# Swapping antibody residues against a Microbacterium LacI family regulator

The target is a LacI family DNA-binding transcriptional regulator from an unclassified Microbacterium, or possibly one domain of it.

Target sequence: MSGERAPTIEDVATAAHVSRSTVSRVINHDPRVSFAVWEAVTRAIQELAYIPDPSAQALARRRGAAPGAEPDAGPV

Starting antibody Fv, numbered sequentially along each chain: VH: DVQLQESGPGLVKPSQSLSLTCTVTGYSVTSGGPKNWIRQFPGNKLEWMGYINNDGSTAYNPSLKSRISITRDTSKNQFFLQLNSVTTEDTATYYCAISDVIYEYWGQGTLVTVSA VL: DIVLTQSPTIMSVSPGEKVTLTCSASSSSLSFRLYWYQQKPGSSPKVWIYSTSRLASGVPARFSGSGSGTSYSLTISSMEAEDAASYFCLQIRSTPWTFGGGTKLELK

A model of the two together, with the target as the first chain:
């Protein structure tokens, strides 16, 4: 992976083969998102270690190259 | 690390308004996933109250009708709950929470008692 | 509103026994939009299983989730003392997002 550059929403969109706006709909829990789209986007988010908030992304990157210390997942 | 903390009065009289603040560190109130208020009643039932999105738009539980307002202050990185015309049935532990796509962040909760 | 029914309200289980907690939706298929939370006294709820079947980070492998249509389950293959807690399901298929009433799982 590109080690020094923080992942972006565009990187997620490219990896999931969807538009940037579709990634945004997944992030915002849009009920119109299909399972196939949700699965592709969440897989891309996990693979890239993408966090959709810049401050939280920076904090996660400062915890270093120890990717096993991930926060819990969920809708709320 | 991402931290959320609820603050506000623990005791509110019936017919008054309940006002709570969620103070957020390590996550912006204007980006990422929705910023939620959830409450837990005596007897442990959970109720989603509503959220404010990163663009400032809101969604509310219809059970709260026009009594609820969720707002934010981007300069202080806080979001707020206002619940009007409270009754003893609004006694609950109130949580703020942010739902990222993969991850969730919850405050510890604050008990609000509505009593004369 | 989608109503989620969790029954029974309290379940007592011996160590090592298999546990199955159920969550039934009133009329709508939830598909992947069903979540499970664990809550211990004095703590906020923690997401335990997301998207019906995916374990949250740090959740022991003895937990699993399954379901389709209106019927969903959380299973513990072998009950451990630390699994005693209240478990809630949540649907995010449509607003308002709604929780089930919860099942308190106790160690016998």
């Amino acid at each position: 992976m590109s080690g020094e550059r923080a992942p972006t929403i565009e990187d997620v969109a490219t990896a999931a083969h969807v538009s940037r706006s579709t990634v945004s709909r997944v992030i915002n829990h849009d009920p119109r998102v299909s399972f196939a789209v949700w699965e592709a986007v969440t897989r891309a988010i996990q693979e890239l270690a993408y966090i959709p908030d810049p401050s939280a992304q920076a904090l996660a990157r400062r915890r270093g190259a120890a990717p096993g210390a991930e926060p819990d997942a969920g809708p709320v | 690390d991402v931290q959320l903390q609820e603050s506000g009065p623990g005791l509110v009289k019936p017919s008054q308004s309940l006002s709570l603040t969620c103070t957020v560190t390590g996550y912006s109130v204007t980006s990422g996933g929705p910023k939620n208020w959830i409450r837990q009643f005596p007897g442990n039932k959970l109720e989603w109250m509503g959220y404010i999105n990163n663009d400032g738009s809101t969604a509310y539980n219809p059970s709260l009708k026009s009594r609820i307002s969720i707002t934010r202050d981007t300069s202080k990185n806080q979001f707020f709950l206002q619940l009007n015309s409270v009754t003893t049935e609004d006694t609950a532990t109130y949580y703020c929470a942010i739902s990222d796509v993969i991850y969730e962040y919850w405050g510890q909760g604050t008990l609000v008692t509505v009593s004369a | 509103d989608i109503v989620l029914t969790q029954s029974p309200t309290i379940m007592s289980v011996s160590p090592g026994e298999k546990v199955t907690l159920t969550c039934s939706a009133s009329s709508s298929s939830l598909s992947f939009r069903l979540y499970w939370y664990q809550q211990k006294p004095g703590s906020s709820p923690k997401v335990w299983i997301y998207s019906t079947s995916r374990l949250a980070s740090g959740v022991p492998a003895r937990f699993s989730g399954s379901g389709s249509g209106t019927s969903y389950s959380l299973t513990i293959s072998s009950m451990e003392a630390e699994d005693a807690a209240s478990y809630f399901c949540l649907q995010i298929r449509s607003t308002p997002w709604t929780f089930g009433g919860g099942t308190k799982l106790e160690l016998k």

Every structure and outcome here was predicted, and none was measured.

## Step 1: Heavy-chain E104→M

Against the starting sequence, heavy-chain E104→M in CDR-H3 likely lost on binding. The glutamate had only grazed the target's tail, from A73 to V76, and methionine found no lasting partner. The pose shifted, costing contacts elsewhere, including heavy-chain I102 against target I45. Even a peripheral residue apparently helped position the antibody.

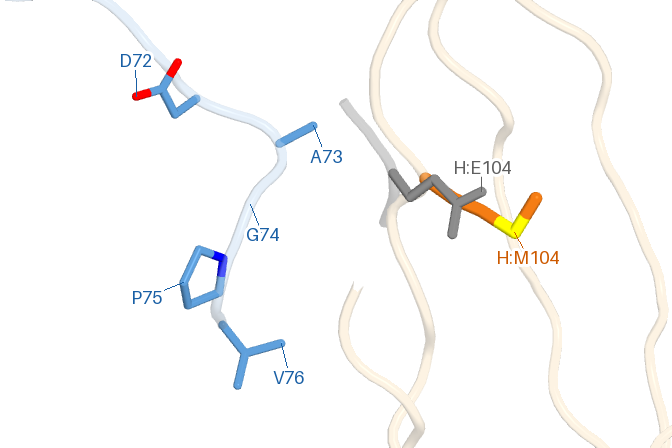
Heavy-chain E104→M near target D72 to V76, with the old side chain gray, the new one orange and target residues blue. Throughout, dashed lines are the polar contacts of just the one model drawn; some don't hold up in repeat predictions, and the text doesn't count them.

## Step 2: Heavy-chain S28→Y, P34→S, N53→D and Y105→W

Together, heavy-chain S28→Y, P34→S, N53→D and Y105→W strongly disfavored predicted binding. In the parent sequence, the S28 backbone had hydrogen-bonded to target D53, P34 had rested on target H29, and N53 had brushed target N28. The variant could not be placed reliably, so no single swap could be blamed.

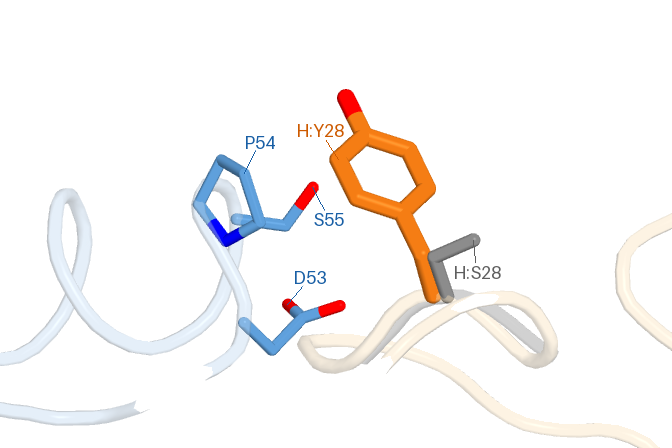
Heavy-chain S28→Y, overlaid on the earlier pose beside target D53, P54 and S55.

## Step 3: Heavy-chain P34→I

The binding prediction for heavy-chain P34→I in CDR-H1 was essentially no change. Isoleucine kept proline's contact with target H29 and added target N28. However, heavy-chain S99 lost its backbone hydrogen bond to H29, and heavy-chain V101 left target I27. Gains and losses seemingly cancelled, and proline stayed.

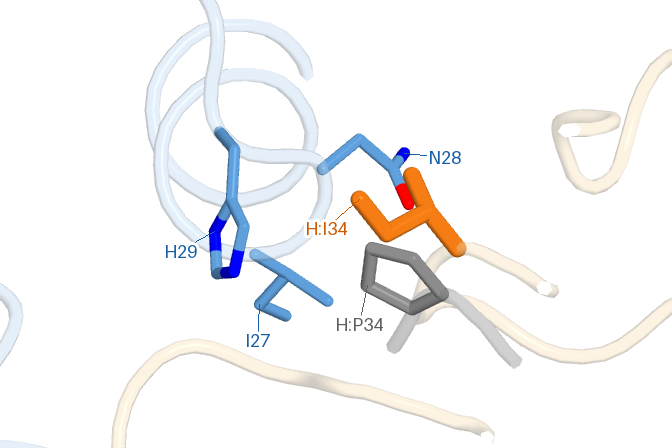
Heavy-chain P34→I beside target I27, N28 and H29.

## Step 4: Heavy-chain G26→L, G32→K and Y103→L, light-chain R54→Y

With heavy-chain G26→L, G32→K and Y103→L plus light-chain R54→Y, the antibody likely ranked far below the parent sequence as a binder. Previously, G26 had shared a backbone hydrogen bond with target A56, Y103 had leaned on the target's tail, and R54 had engaged target W38 and T42. No dependable complex emerged to show which change mattered.

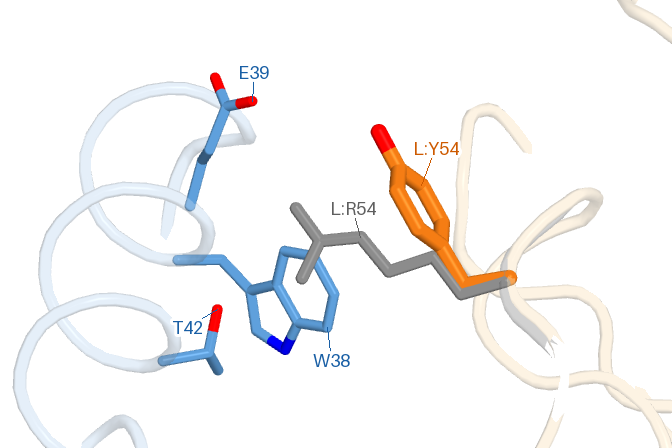
Light-chain R54→Y, overlaid on the earlier pose near target W38, E39 and T42.

## Step 5: Heavy-chain G32→R and Y103→E, light-chain S51→N and L90→G

Against the parent sequence, heavy-chain G32→R and Y103→E with light-chain S51→N and L90→G likely lost heavily on binding. Again the pose was uncertain. G32 had sat close to target I27, N28 and P52, where a long side chain might be awkward, but that swap was not tested alone.

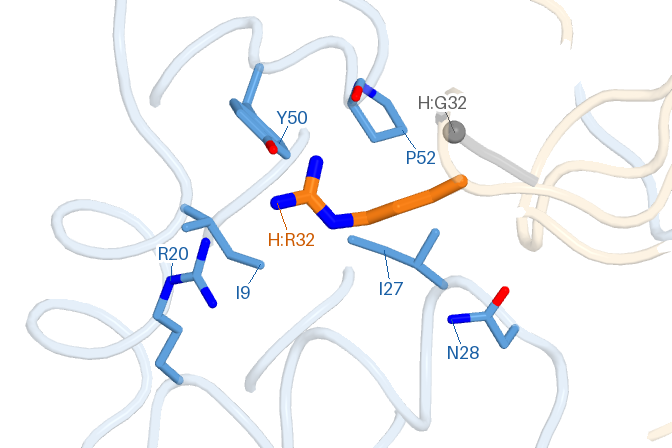
Heavy-chain G32→R, overlaid on the earlier pose near target I27, N28, Y50 and P52.

## Step 6: Light-chain S51→G

Light-chain S51→G in CDR-L2 favored predicted binding. Serine had pressed against target W38, whereas glycine only skimmed it, so added contact did not explain the gain. Removing a small polar side chain may have given the bulky tryptophan room, or let the loop relax. This variant became the parent sequence.

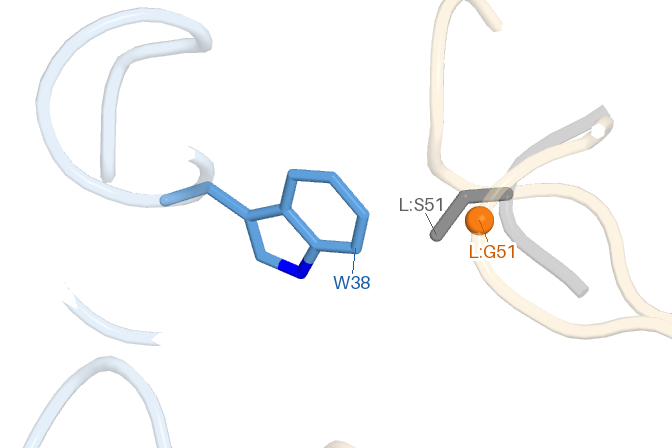
Light-chain S51→G beside target W38.

## Step 7: Heavy-chain G33→I, E104→W and Y105→F, light-chain R54→W

The computed binding call for heavy-chain G33→I, E104→W and Y105→F with light-chain R54→W was a loss. I33 reached target I27 and P52, and W54 spread from target W38 onto E39, T42 and R43. Yet W104 and F105 let go of target A73, while CDR-H1 lost hydrogen bonds to target A56 and D53. The extra hydrophobic contact apparently failed to compensate.

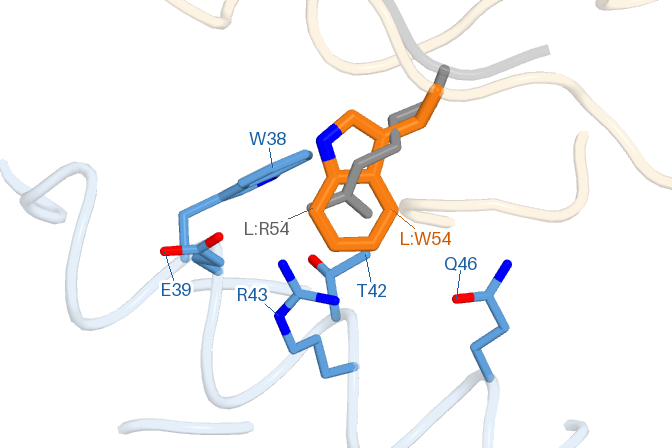
Light-chain R54→W along target W38, E39, T42, R43 and Q46.

## Step 8: Heavy-chain G26→D, S28→A and G32→E, light-chain G51→S

With heavy-chain G26→D, S28→A and G32→E plus light-chain G51→S, the antibody was predicted to rank below the parent sequence as a binder. In a shifted pose, E32 hydrogen-bonded to target S24 and nestled against I27 and N28. Heavy-chain positions 26 and 28 lost their backbone bonds to target A56 and D53, though. Restoring light-chain serine against target W38 also undid step 6, which may have contributed.

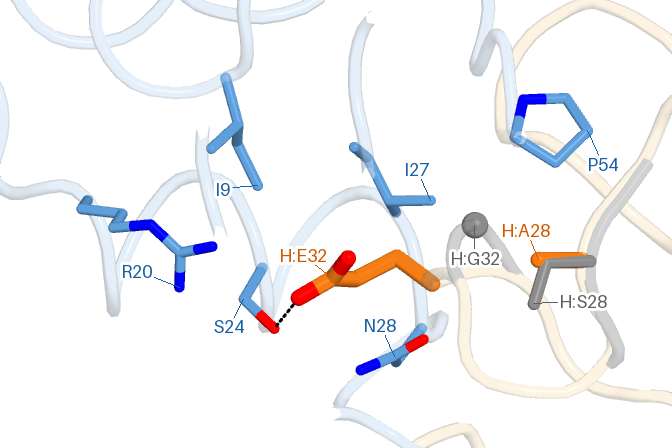
Heavy-chain G32→E and S28→A near target S24, I27, N28 and P54, with the old binder overlaid on the new pose.

## Step 9: Heavy-chain G26→V, D100→Y and Y103→E, light-chain I92→T

Against the parent sequence, heavy-chain G26→V, D100→Y and Y103→E with light-chain I92→T likely won on binding. In CDR-H3, D100 had touched only target P52. Tyrosine covered both I45 and P52 and hydrogen-bonded to the backbone of target Y50. An aromatic ring plausibly suited this nonpolar patch better than a carboxylate.

The other swaps shed contacts: V26 lost the bond to target A56, E103 left target I51, and T92 left target H29. As the pose shifted, heavy-chain Y27 settled on target I51 and P52, and heavy-chain N53 bonded to the backbone of target N28. No swap could claim sole credit, and all four entered the parent sequence.

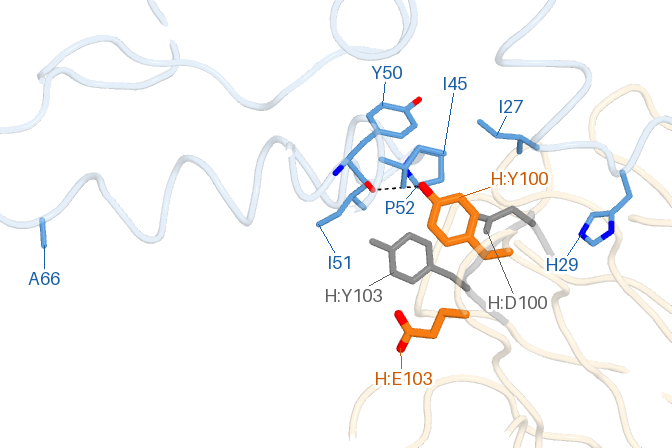
Heavy-chain D100→Y and Y103→E near target I45, Y50, I51 and P52.

## Step 10: Heavy-chain S31→G and N53→R, light-chain T92→S and W97→Y

Heavy-chain S31→G and N53→R, combined with light-chain T92→S and W97→Y, strongly disfavored modelled binding. Arginine lost asparagine's hydrogen bond to target N28, and tyrosine scarcely reached target H29, where tryptophan had rested. Positions 31 and 92 had offered little contact to begin with, so loosening the hold on that target loop seemed the likelier cause.

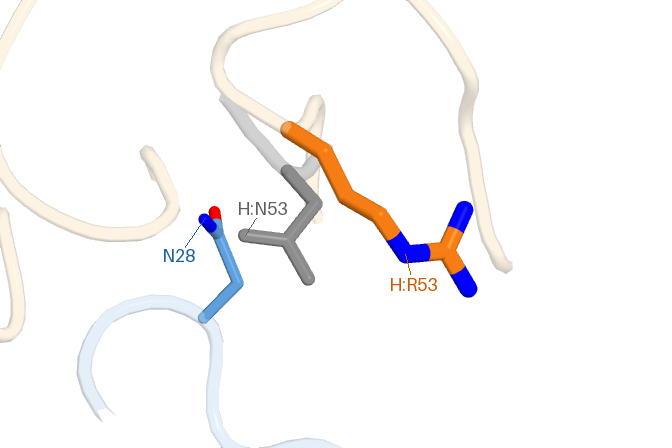
Heavy-chain N53→R beside target N28.

## Step 11: Heavy-chain N53→F

The binding prediction for heavy-chain N53→F in CDR-H2 was a large loss. The hydrogen bond to target N28 vanished, and the antibody adopted a different pose, with phenylalanine against target S34, F35 and W38. This suggested that the small amide helped hold the parent's orientation in a way a nonpolar ring could not.

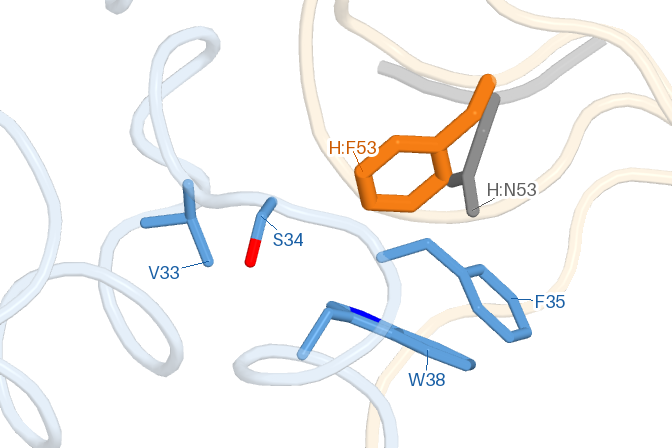
Heavy-chain N53→F near target S34, F35 and W38, with the old binder overlaid on the new pose.

## Step 12: Heavy-chain Y100→F

With heavy-chain Y100→F, the antibody likely ranked alongside the parent sequence as a binder. Phenylalanine gave up the hydrogen bond to target Y50 but lay against that residue, still covering target I45 and P52. The hydroxyl therefore looked dispensable while the ring remained. Tyrosine was kept.

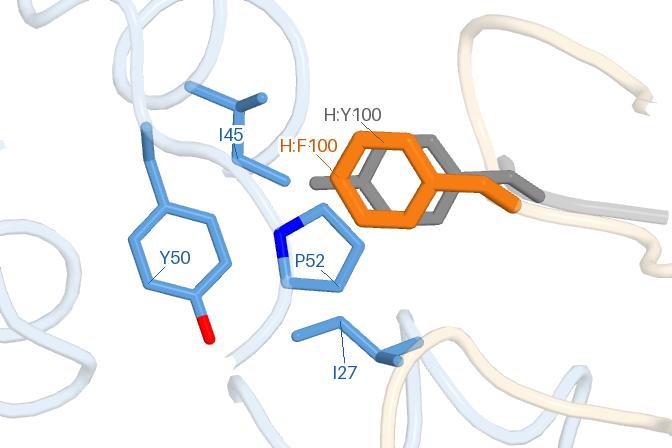
Heavy-chain Y100→F among target I27, I45, Y50 and P52.

## Step 13: Heavy-chain S31→N and S99→D, light-chain Y35→G and Y50→N

Against the parent sequence, heavy-chain S31→N and S99→D with light-chain Y35→G and Y50→N likely lost badly on binding. S99 had bonded through its backbone to target H29, and the framework residue Y50 had touched target W38 and hydrogen-bonded to Q46. Disturbing both sites may have been too much, but without a trustworthy pose the cause stayed unresolved.

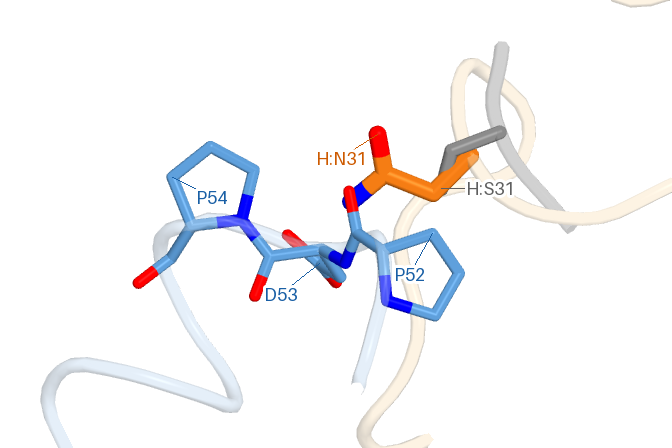
Heavy-chain S31→N, overlaid on the earlier pose near target P52, D53 and P54.

## Step 14: Heavy-chain S28→K

Heavy-chain S28→K in CDR-H1 had a roughly neutral influence on predicted binding. Where serine had grazed target D53, lysine lay against it and formed a backbone-to-backbone hydrogen bond, but no salt bridge. Nearby hydrogen bonds appeared, while light-chain Y50 lost its bond to target Q46. Serine stayed.

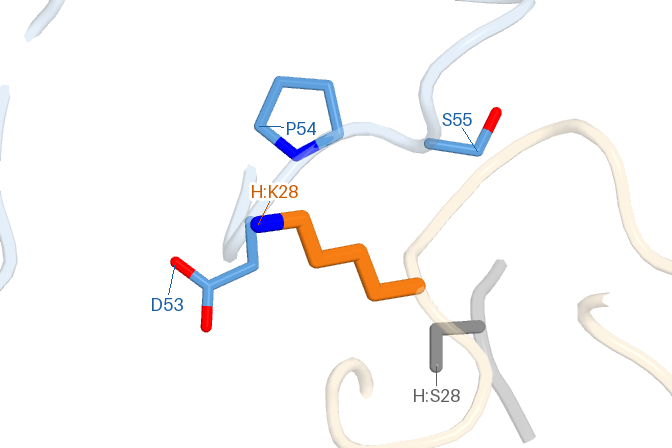
Heavy-chain S28→K beside target D53, P54 and S55.

## Step 15: Light-chain W97→T

The computed binding call for light-chain W97→T in CDR-L3 was a large loss. Tryptophan had lain against target H29, whereas threonine made no stable contact. The pose shifted, heavy-chain P34 also left H29, and heavy-chain N53 lost its bond to target N28. The broad indole ring apparently helped seat this loop between the two chains.

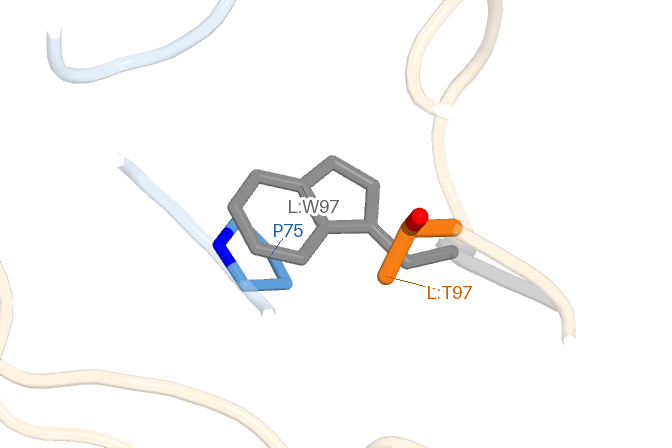
Light-chain W97→T with target P75, showing the old binder overlaid on the new pose.

## Step 16: Heavy-chain S28→H

With heavy-chain S28→H, the antibody likely ranked level with the parent sequence as a binder. Like lysine, histidine added contact with target D53 and a backbone-to-backbone hydrogen bond. Such a bond needs no particular side chain, and it brought no evident advantage, so serine stayed again.

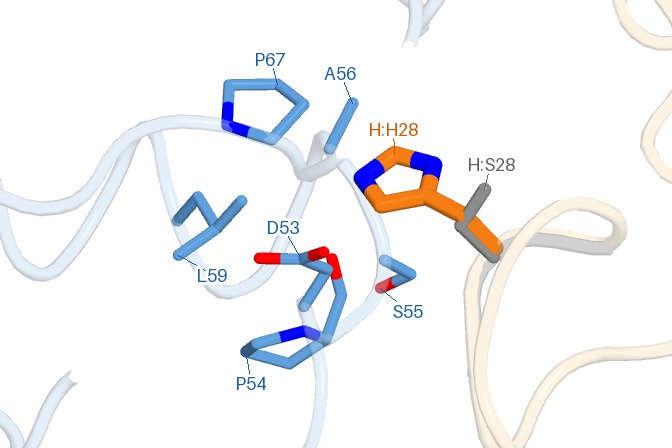
Heavy-chain S28→H near target D53 to A56, with the old binder overlaid on the new pose.

## The resulting design

The best design came from step 9, carrying heavy-chain G26→V, D100→Y and Y103→E with light-chain S51→G and I92→T. It was predicted to bind far better than the start, with a confidently modelled interface.

Final sequence: VH: DVQLQESGPGLVKPSQSLSLTCTVTVYSVTSGGPKNWIRQFPGNKLEWMGYINNDGSTAYNPSLKSRISITRDTSKNQFFLQLNSVTTEDTATYYCAISYVIEEYWGQGTLVTVSA VL: DIVLTQSPTIMSVSPGEKVTLTCSASSSSLSFRLYWYQQKPGSSPKVWIYGTSRLASGVPARFSGSGSGTSYSLTISSMEAEDAASYFCLQTRSTPWTFGGGTKLELK

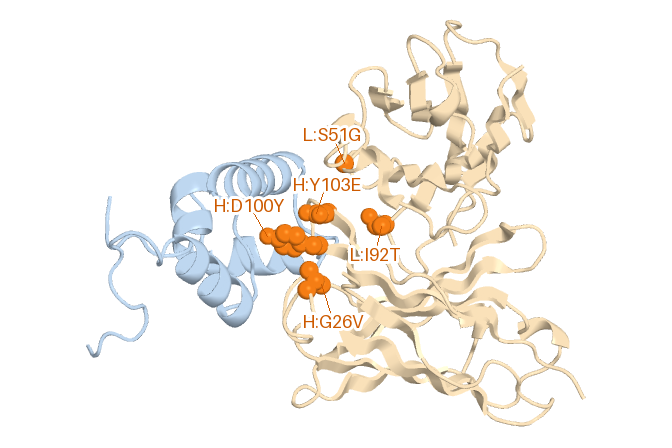
The whole final complex, with the target pale blue, the binder pale orange and side chains that differ from the start as orange spheres.

## What this target wants

At the target's N28 and H29 loop, the predictions favored a small amide at heavy-chain 53 and tryptophan at light-chain 97. Heavy-chain P34, N54 and S99 also held this loop, while light-chain R33 bonded to the backbone of target D30, P31 and V33.

Over target I45 and P52, they favored an aromatic ring at heavy-chain 100, with tyrosine and phenylalanine about equal. Heavy-chain Y27 covered target I51 and P52, and hydrophobic heavy-chain V101 and I102 met the helix around target T42.

Beside target W38, they favored glycine over serine at light-chain 51. Light-chain F32, Y50 and R54 surrounded that tryptophan, with Y50 also bonding to target Q46 and R54 forming a salt bridge with target E39, though close to the like-charged R43.

The predictions argued against phenylalanine at heavy-chain 53, threonine at light-chain 97 and methionine at heavy-chain 104. Long charged residues at heavy-chain 32 appeared only in losing combinations, a weaker warning. Heavy-chain 28 tolerated lysine or histidine, and heavy-chain 34 tolerated isoleucine, but their extra contacts brought no predicted gain in binding.